# Substitutions in a minibinder against a Prauserella muralis protein

A phenylalanine on one of the target's helices lay amid the binding site, met by side chains from two helices and a loop of the starting binder. The target was a carboxymuconolactone decarboxylase family protein from Prauserella muralis, and the binder was a 66-residue miniprotein. All structures and binding effects were computed rather than measured, and may be mistaken.

Target sequence: MRTFDEFSRATVRRQLRGAVDPRIVEIVRLRCARYHDCRLCASVRVLDAELDDPMAAKIDRYESSDLPDAWKAALRLADAVIMMPGAVGEDLRADVRRHFDDDQISQLLFSIMKWSCQKALVSLRVDIPQEEGTPVTYDRDGHRIIGTAAIRAFQQAG

Starting binder: GLYEKIKEIFGDDFSDEELMEIEAFVKNLKSLNPDDPDDRELIKAAFKLAKETGQEKIFFEVAKNL

The predicted pose of the binder on its target:
Amino acid sequence: MRTFDEFSRATVRRQLRGAVDPRIVEIVRLRCARYHDCRLCASVRVLDAELDDPMAAKIDRYESSDLPDAWKAALRLADAVIMMPGAVGEDLRADVRRHFDDDQISQLLFSIMKWSCQKALVSLRVDIPQEEGTPVTYDRDGHRIIGTAAIRAFQQAG
Amino acid sequence: GLYEKIKEIFGDDFSDEELMEIEAFVKNLKSLNPDDPDDRELIKAAFKLAKETGQEKIFFEVAKNL
């Protein structure tokens, strides 16, 4: 519990460096949430990602979608980590490295690991979803700020 | 070298076997800098969480293959 919070904040601080397009990060987050059946995780949207509903709808069948090849590579990496960690073979490695540098790969890997652990913790605490589309942002230390009112207050407090 | 640096930084929190795993992890990802305080915190938190959840094998296997 406390260790997960520390890991989550450290991972978000790395994410805030912005090496990976926030839209890619958000589709990967949503893919993980849907796989783990985390209704709380799936109900929110990271504000700065600017991922619209039409794009989010493509995640379930991403291989047949018109999502960019880099986005599909990130989703394939997430699937491998979630479902079959030993399935990261030569083809997937080459695909991932074709689109992402070492820093981007590290960010994606730590983020996917974080979201894989998050489901177990949410299940133990009763998974209560937010209203669909509830915005989320992060402060500089990686703390999650949930909901329009809280985000407005955070942005005004400066 | 790198193992000695890893032991200096993380030795109070991890066994020698775990320190060898951390060294391998840092070598494989290539973008991690154990001299960077943010990277130290990330590595420490990741390995502590993996240990607490029994998921060390998953974390290391993915990183090793990338």
């Amino acid at each position: 519990m406390r260790t997960f919070d520390e890991f989550s904040r450290a991972t978000v601080r790395r994410q805030l460096r912005g090496a990976v397009d926030p839209r890619i990060v958000e589709i990967v987050r949503l893919r993980c949430a849907r796989y783990h059946d985390c209704r709380l995780c799936a109900s929110v949207r990271v504000l700065d990602a600017e991922l619209d509903d039409p794009m989010a709808a493509k995640i379930d069948r991403y291989e047949s979608s018109d999502l960019p090849d880099a986005w599909k590579a990130a989703l394939r990496l997430a699937d491998a980590v979630i479902m079959m960690p030993g399935a990261v073979g030569e083809d997937l490695r080459a695909d991932v490295r074709r689109h992402f540098d070492d820093d981007q790969i590290s960010q994606l890997l730590f983020s996917i690991m974080k979201w894989s652990c998050q489901k177990a913790l949410v299940s133990l605490r009763v998974d209560i979803p937010q209203e669909e589309g509830t915005p989320v942002t992060y402060d500089r230390d990686g703390h999650r700020i949930i909901g329009t009112a809280a985000i407005r207050a955070f942005q005004q407090a400066g | 070298g790198l193992y000695e640096k890893i032991k200096e930084i993380f030795g109070d929190d991890f066994s020698d076997e775990e320190l060898m795993e951390i060294e391998a992890f840092v070598k494989n990802l290539k973008s991690l800098n154990p001299d960077d305080p943010d990277d130290r915190e990330l590595i420490k938190a990741a390995f502590k969480l993996a240990k607490e959840t029994g998921q060390e094998k998953i974390f290391f296997e993915v990183a090793k293959n990338l």

That phenylalanine, Phe110, belonged to a hydrophobic target surface that included Phe7, Leu109, Met113 and Cys117. The target also presented a basic group of Arg13, Arg14 and Arg17, and an acidic pair, Asp102 and Asp103. Each design was compared with the best so far, called the reference, which at first was the starting binder.

## Design 1: S31E/K48N

S31E/K48N was predicted to weaken binding. In the binder's loop, Ser31 had hydrogen-bonded to target Arg14, Ser106 and the Asp102 backbone, while Lys48 in helix 3 only grazed target Thr3. The variant could not be placed reliably, so its contacts were unknown. A glutamate beside target Asp102 and Asp103 may have been repelled.

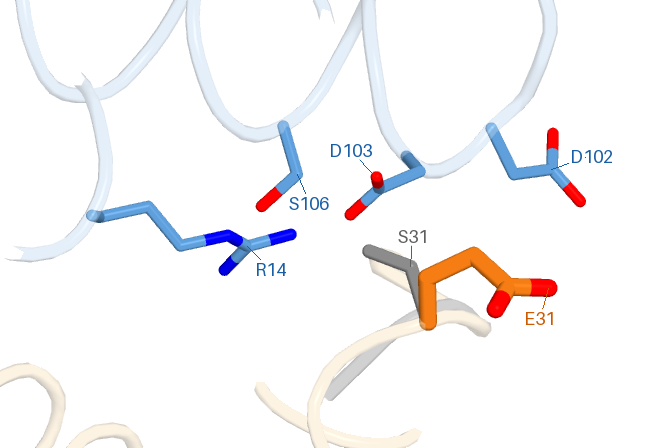
S31E beside target Arg14, Asp102, Asp103 and Ser106, with the old side chain gray, the new one orange and target residues blue. These views use one predicted model apiece and draw its polar contacts as dashes; the text counts only contacts that most of the models share.

## Design 2: L29F/E41Q

L29F/E41Q was predicted to strengthen binding and became the reference. Binder loop residue Leu29 had rested on target Leu109 and Phe110, whereas phenylalanine spread across Asp102, Ile105, Ser106 and Leu109. In helix 3, Gln41 replaced a salt bridge to target Arg13 with a hydrogen bond. The ring's wider coverage plausibly helped, although neither substitution was tested alone.

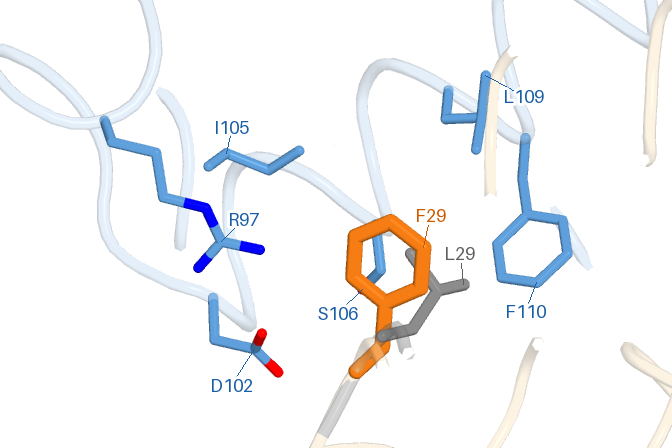
L29F with target Asp102, Ile105, Ser106, Leu109 and Phe110.

## Design 3: Q41E/L66V

Q41E/L66V was computed to be unfavorable. Restoring the binder's Glu41 removed the hydrogen bond to target Arg13 without recovering the salt bridge. At the binder's C-terminus, valine kept contact with target Leu109 and Arg97 but lost Leu77, Val88 and a backbone hydrogen bond to Arg93. It was probably too short to fill the leucine's place.

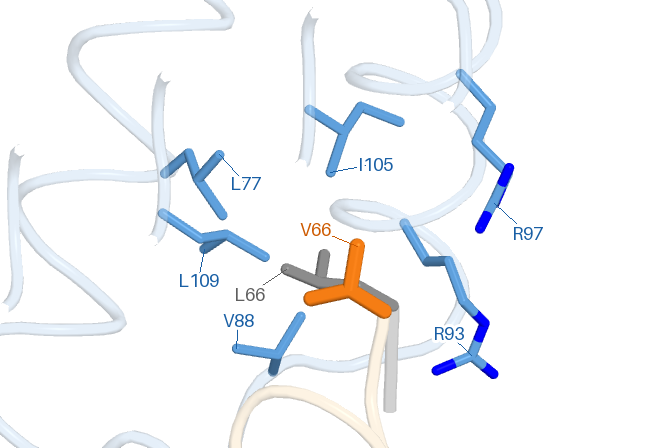
L66V among target Leu77, Val88, Arg93, Arg97 and Leu109.

## Design 4: N28E/L32I/Q41K

With N28E/L32I/Q41K, the modelled interaction got weaker. Binder Leu32 had packed against target Phe110, which isoleucine only brushed, and Glu28 in helix 2 found no lasting partner. Binder Lys41 lost the hydrogen bond to target Arg13, perhaps because both were positive. Any of the three could have contributed.

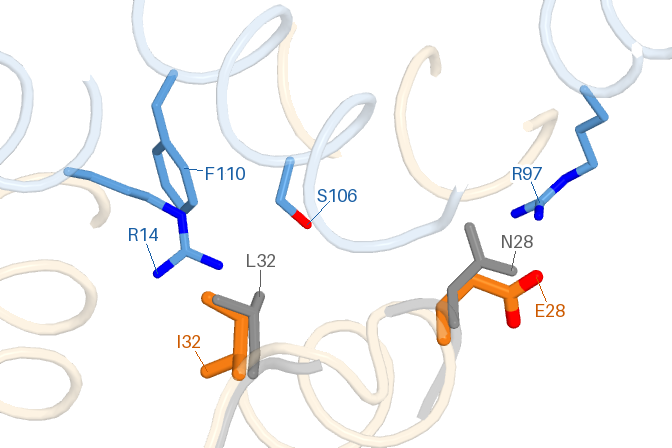
L32I and N28E near target Arg14, Arg97, Ser106 and Phe110.

## Design 5: L42Y/L66V

The L42Y/L66V design was predicted to bind more weakly. In binder helix 3, Tyr42 kept the leucine's contacts with target Phe7, Ala10, Arg14 and Phe110 and added Thr11. Binder Val66 again gave up target Leu77 and Val88, this time settling against Val96 and Ile105. Since valine had already appeared in a weaker design, the tyrosine's own effect remained unclear.

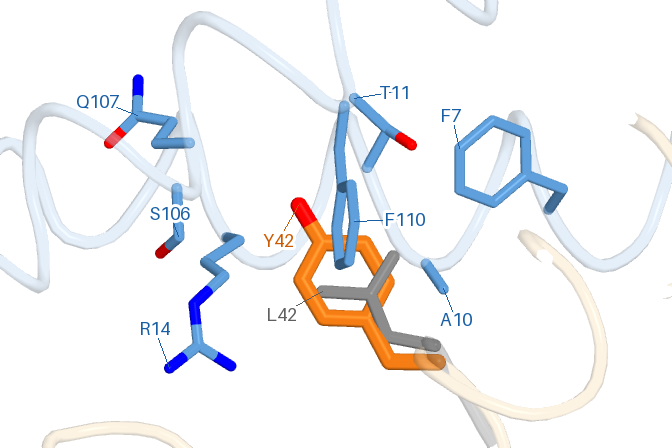
L42Y with target Phe7, Ala10, Thr11, Arg14 and Phe110.

## Design 6: L32F/A45S

L32F/A45S was predicted to be advantageous, and both substitutions were carried forward. Ser45 in binder helix 3 touched target Glu6 as well as the Phe7 that alanine had met, and a small polar side chain may suit that partly charged spot. In the loop, Phe32 lost the leucine's packing against target Phe110 and made no stable replacement. The contacts did not clearly explain the gain.

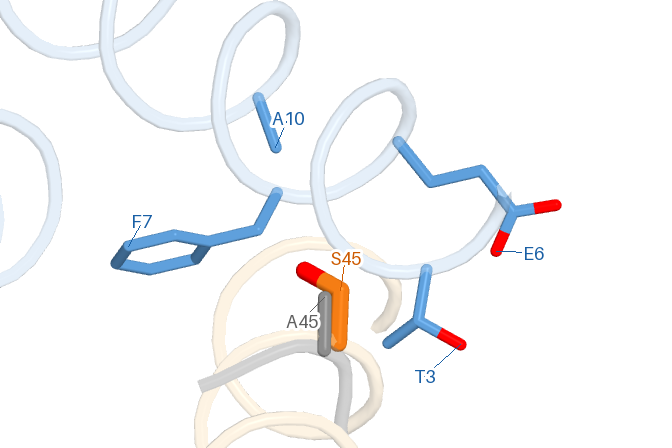
A45S beside target Thr3, Glu6, Phe7 and Ala10.

## Design 7: F29D/S31P/S45A

F29D/S31P/S45A was predicted to be damaging. Binder Asp29 gave up the ring's broad packing and put a negative charge near target Asp102, a likely cost. Binder Pro31 lay against target Asp102, Asp103 and Ser106 but lacked the serine's hydrogen bond to Ser106. Returning position 45 to alanine lost target Glu6.

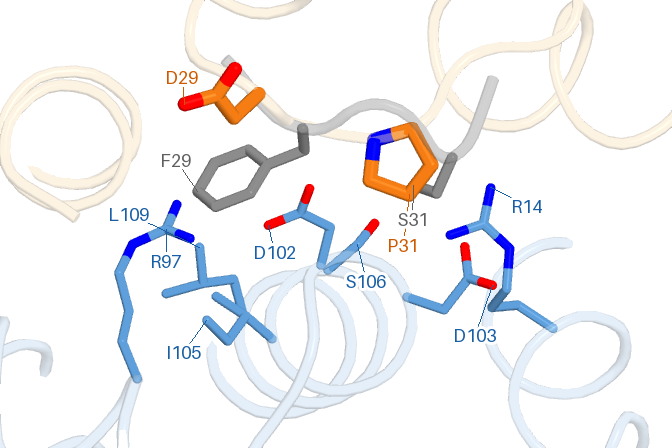
S31P and F29D near target Asp102, Asp103, Ile105, Ser106 and Leu109.

## Design 8: I58Q/L66E

I58Q/L66E was predicted to weaken binding greatly. In binder helix 4, Gln58 stayed on target Pro85 and added a hydrogen bond to the Ile82 backbone. Binder Glu66 lost the leucine's packing with target Leu77, Val88, Arg93 and Leu109, keeping only a backbone hydrogen bond to Arg97. Despite the nearby arginines, this position appeared to need a nonpolar side chain.

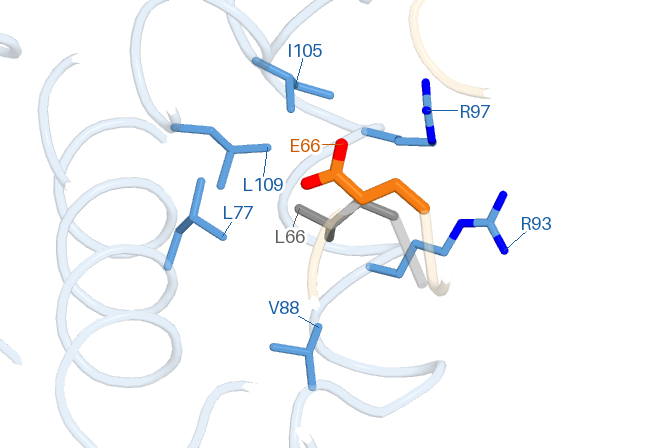
L66E with target Leu77, Val88, Arg93, Arg97 and Leu109.

## Design 9: D39S/I43R

D39S/I43R was computed to be strongly unfavorable. In binder helix 3, Asp39 had formed salt bridges with target Arg14 and Arg17, and Ile43 had lightly touched target Phe110. No dependable bound arrangement emerged for the variant. Removing an acid while adding an arginine probably spoiled the charge match with this basic patch.

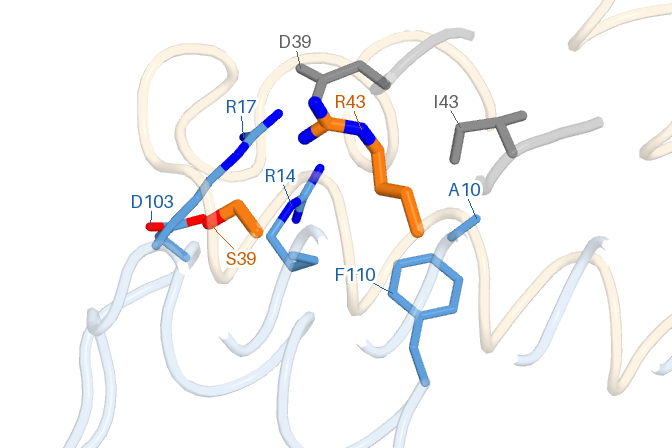
D39S and I43R laid onto the reference's pose, with target Arg14, Arg17 and Phe110.

## Design 10: F29N/E52V

The modelled interaction got much weaker with F29N/E52V. Binder Asn29 only skimmed target Asp102 and Ser106 and no longer reached Ile105 or Leu109. Val52 in helix 3 lost the glutamate's hydrogen bond and packing with target Thr3. As in design 7, a small polar residue seemed a poor replacement for the ring, though both losses may have mattered.

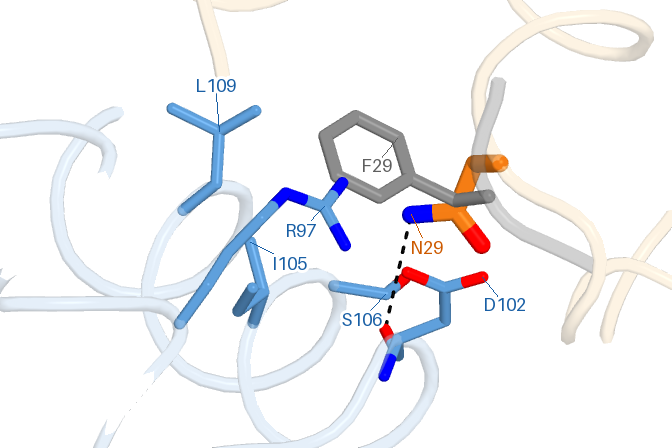
F29N beside target Asp102, Ile105, Ser106 and Leu109.

## Design 11: N28D/D39E

N28D/D39E was predicted to weaken binding. Binder Glu39 kept the salt bridge to target Arg17 but lost that to Arg14, while Asp28 lost only marginal contacts with target Arg97 and Asp102. The charge at position 39 was unchanged, suggesting that the shorter aspartate was better placed to engage both arginines.

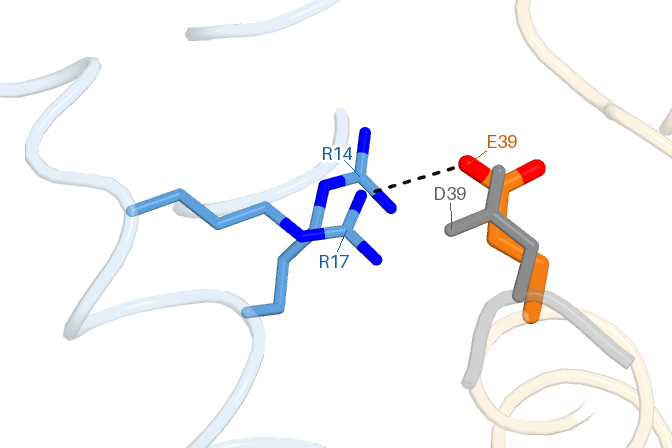
D39E with target Arg14 and Arg17.

## Design 12: L49A/A50L/E61I

The L49A/A50L/E61I design was predicted to bind more tightly and became the reference. In effect, a leucine moved one place along binder helix 3. Ala49 kept target Thr3 and Phe7 but released Phe4, Met113 and Cys117, and Leu50 took over the last two. In helix 4, Ile61 grazed target Pro85 and Gly86, where glutamate had made no stable contact.

Binder Phe32 also came to rest on target Arg14, Ser106 and Phe110. Position 50 may have offered a better approach to the hydrophobic surface, but the three effects could not be separated.

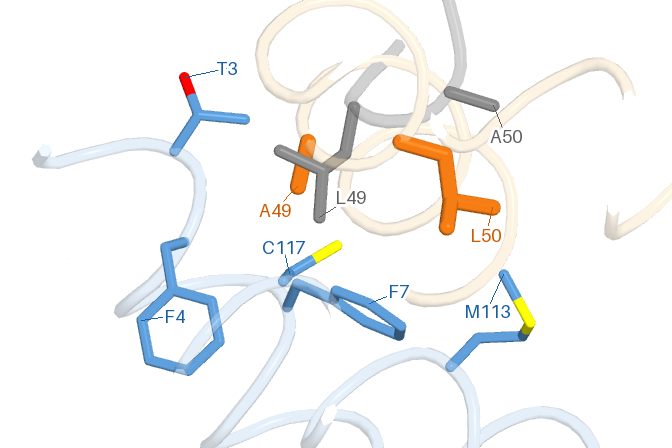
L49A and A50L with target Thr3, Phe4, Phe7, Met113 and Cys117.

## Design 13: F29M/I58E

F29M/I58E was predicted to be damaging. Binder Met29 held target Ile105 but not Asp102 or Ser106, and binder Glu58 kept target Pro85 but lost Met113. The binder's Phe32 lost its packing too. A flexible chain may have supported the loop less well than a ring, and a carboxylate probably suited the nonpolar surroundings of position 58 poorly.

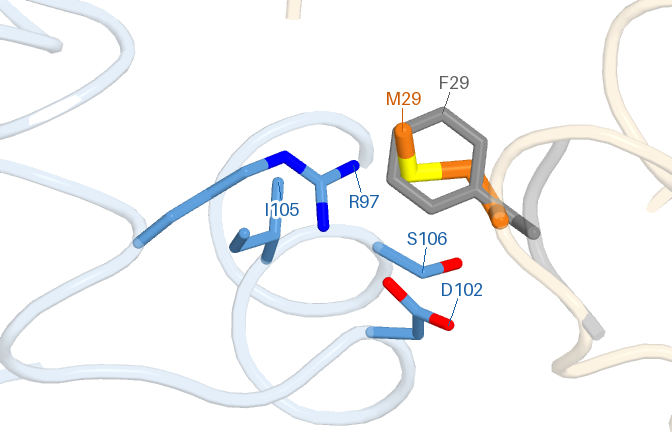
F29M near target Arg97, Asp102, Ile105 and Ser106.

## Design 14: A63L/N65Y

A63L/N65Y was computed to be unfavorable. Neither larger side chain in binder helix 4 found a new partner: Leu63 lost the alanine's faint contact with target Leu109, and Tyr65 sat on target Val88 as asparagine had. Scattered gains and losses elsewhere offered no clear explanation.

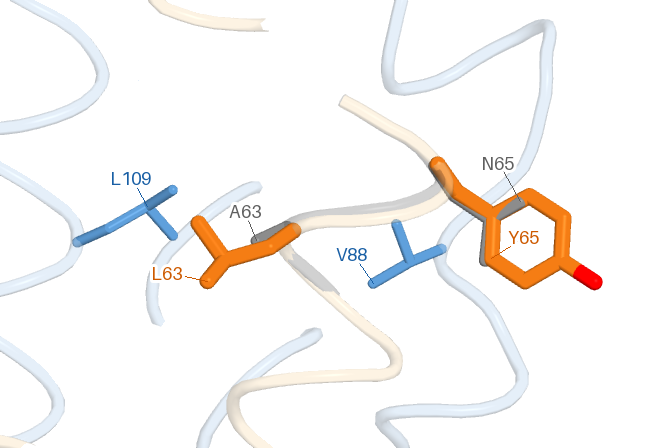
N65Y and A63L beside target Val88 and Leu109.

## Design 15: E52S/F59W

The E52S/F59W design was predicted to bind more weakly. Trp59 in binder helix 4 met target Leu109, Phe110 and Met113, just as phenylalanine had, and Ser52 lost only a slight touch on target Thr3. Nearby, binder Gln55 and Val62 lost target Met113 and Val88 respectively, so the larger ring may have displaced its neighbors.

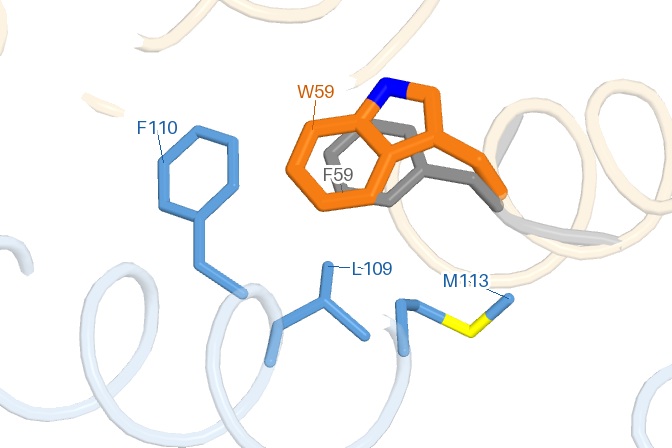
F59W with target Leu109, Phe110 and Met113.

## Design 16: L50A/I58V

With L50A/I58V, the modelled interaction got weaker. Both shortened binder side chains lost target Met113. Ala50 scarcely reached target Cys117, while Val58 retained Pro85. With alanine at both binder positions 49 and 50, this hydrophobic stretch was probably left poorly covered.

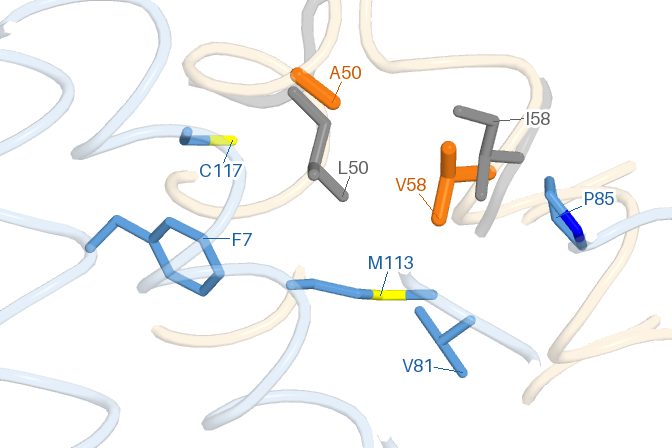
I58V and L50A among target Phe7, Val81, Pro85, Met113 and Cys117.

## Design 17: S31A/F32I

S31A/F32I was computed to be favorable, and both loop substitutions were kept. Binder Ala31 packed against target Asp102 in addition to Asp103. Binder Ile32 kept target Ser106 but lost the ring's contacts with Arg14 and Phe110. The contacts did not readily account for the improvement. Isoleucine had also appeared here in the weaker design 4, so its effect may have depended on its neighbors.

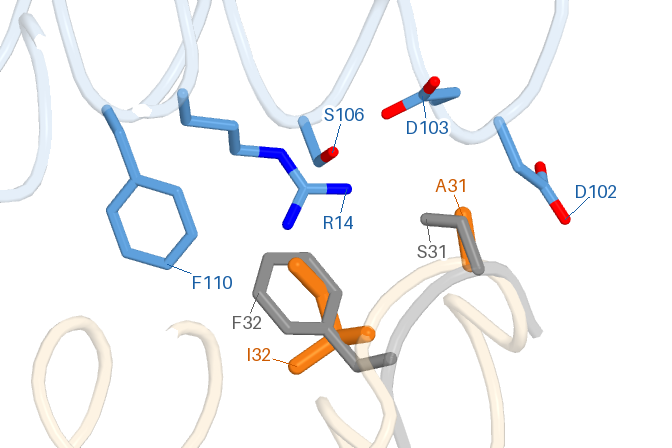
S31A and F32I with target Arg14, Asp102, Asp103, Ser106 and Phe110.

## Design 18: I58R/F59L

I58R/F59L was predicted to be severely damaging. Binder Arg58 retained target Pro85 and Met113 and added hydrogen bonds to the Val81 and Ile82 backbones. Binder Leu59 kept target Leu109 and Met113 but lost Phe110. Losing that aromatic contact, bringing a charge onto a nonpolar surface, or both may have outweighed the new bonds.

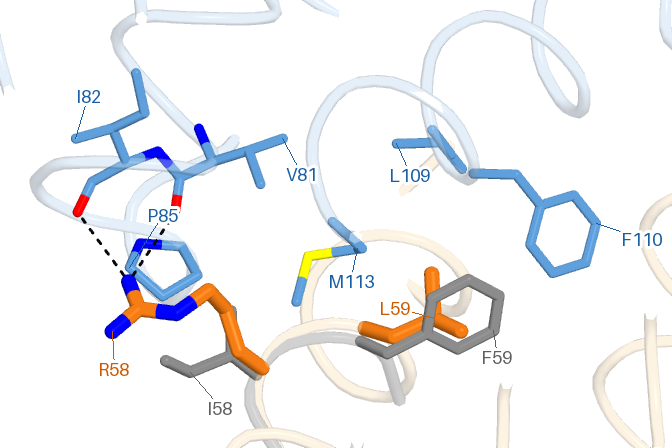
I58R and F59L with target Val81, Ile82, Pro85, Leu109, Phe110 and Met113.

## The final binder

Design 17 was the best overall and was predicted to bind far more tightly than the starting binder, with a confidently modelled interface. Relative to the start, it carried L29F/S31A/L32I/E41Q/A45S/L49A/A50L/E61I.

Final binder: GLYEKIKEIFGDDFSDEELMEIEAFVKNFKAINPDDPDDRQLIKSAFKALKETGQEKIFFIVAKNL

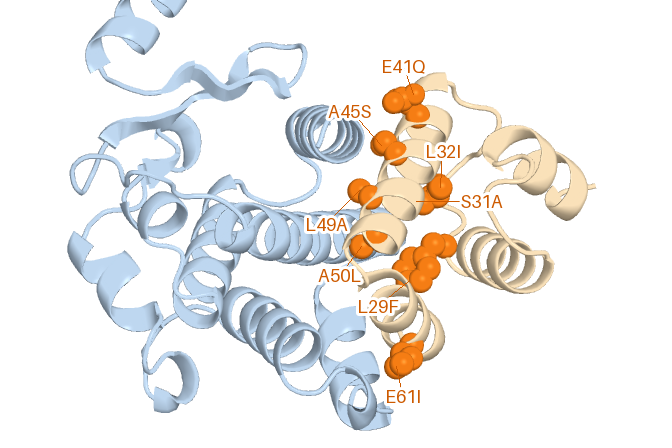
The whole final complex, with the target pale blue, the binder pale orange and side chains that differ from the start as orange spheres.

## What the predictions favored

Because substitutions always came in groups, the preferences at single positions were inferences. The predictions favored a hydrophobic binder face, with Phe25, Leu42, Ala46 and Phe59 around target Phe110, and Leu50 and Ile58 on target Met113. Binder Val62 and Leu66 extended that face to target Val88, with the leucine also reaching Leu77. At the basic patch they favored binder Asp39, which bridged target Arg14 and Arg17, alongside binder Asp36 on Arg17. The best design also placed Phe29 against target Ile105 and small side chains at binder positions 31, 45 and 49.

The predictions argued against binders with a small polar residue at 29, an acid near target Asp102, a replacement for Asp39, a polar or charged residue at 58, or a shorter or acidic one at 66. Designs with tryptophan or leucine in place of Phe59 also fared worse. Extra bulk or hydrogen bonds did not ensure tighter predicted binding, which seemed to depend more on nonpolar side chains of fitting size and a well-placed aspartate.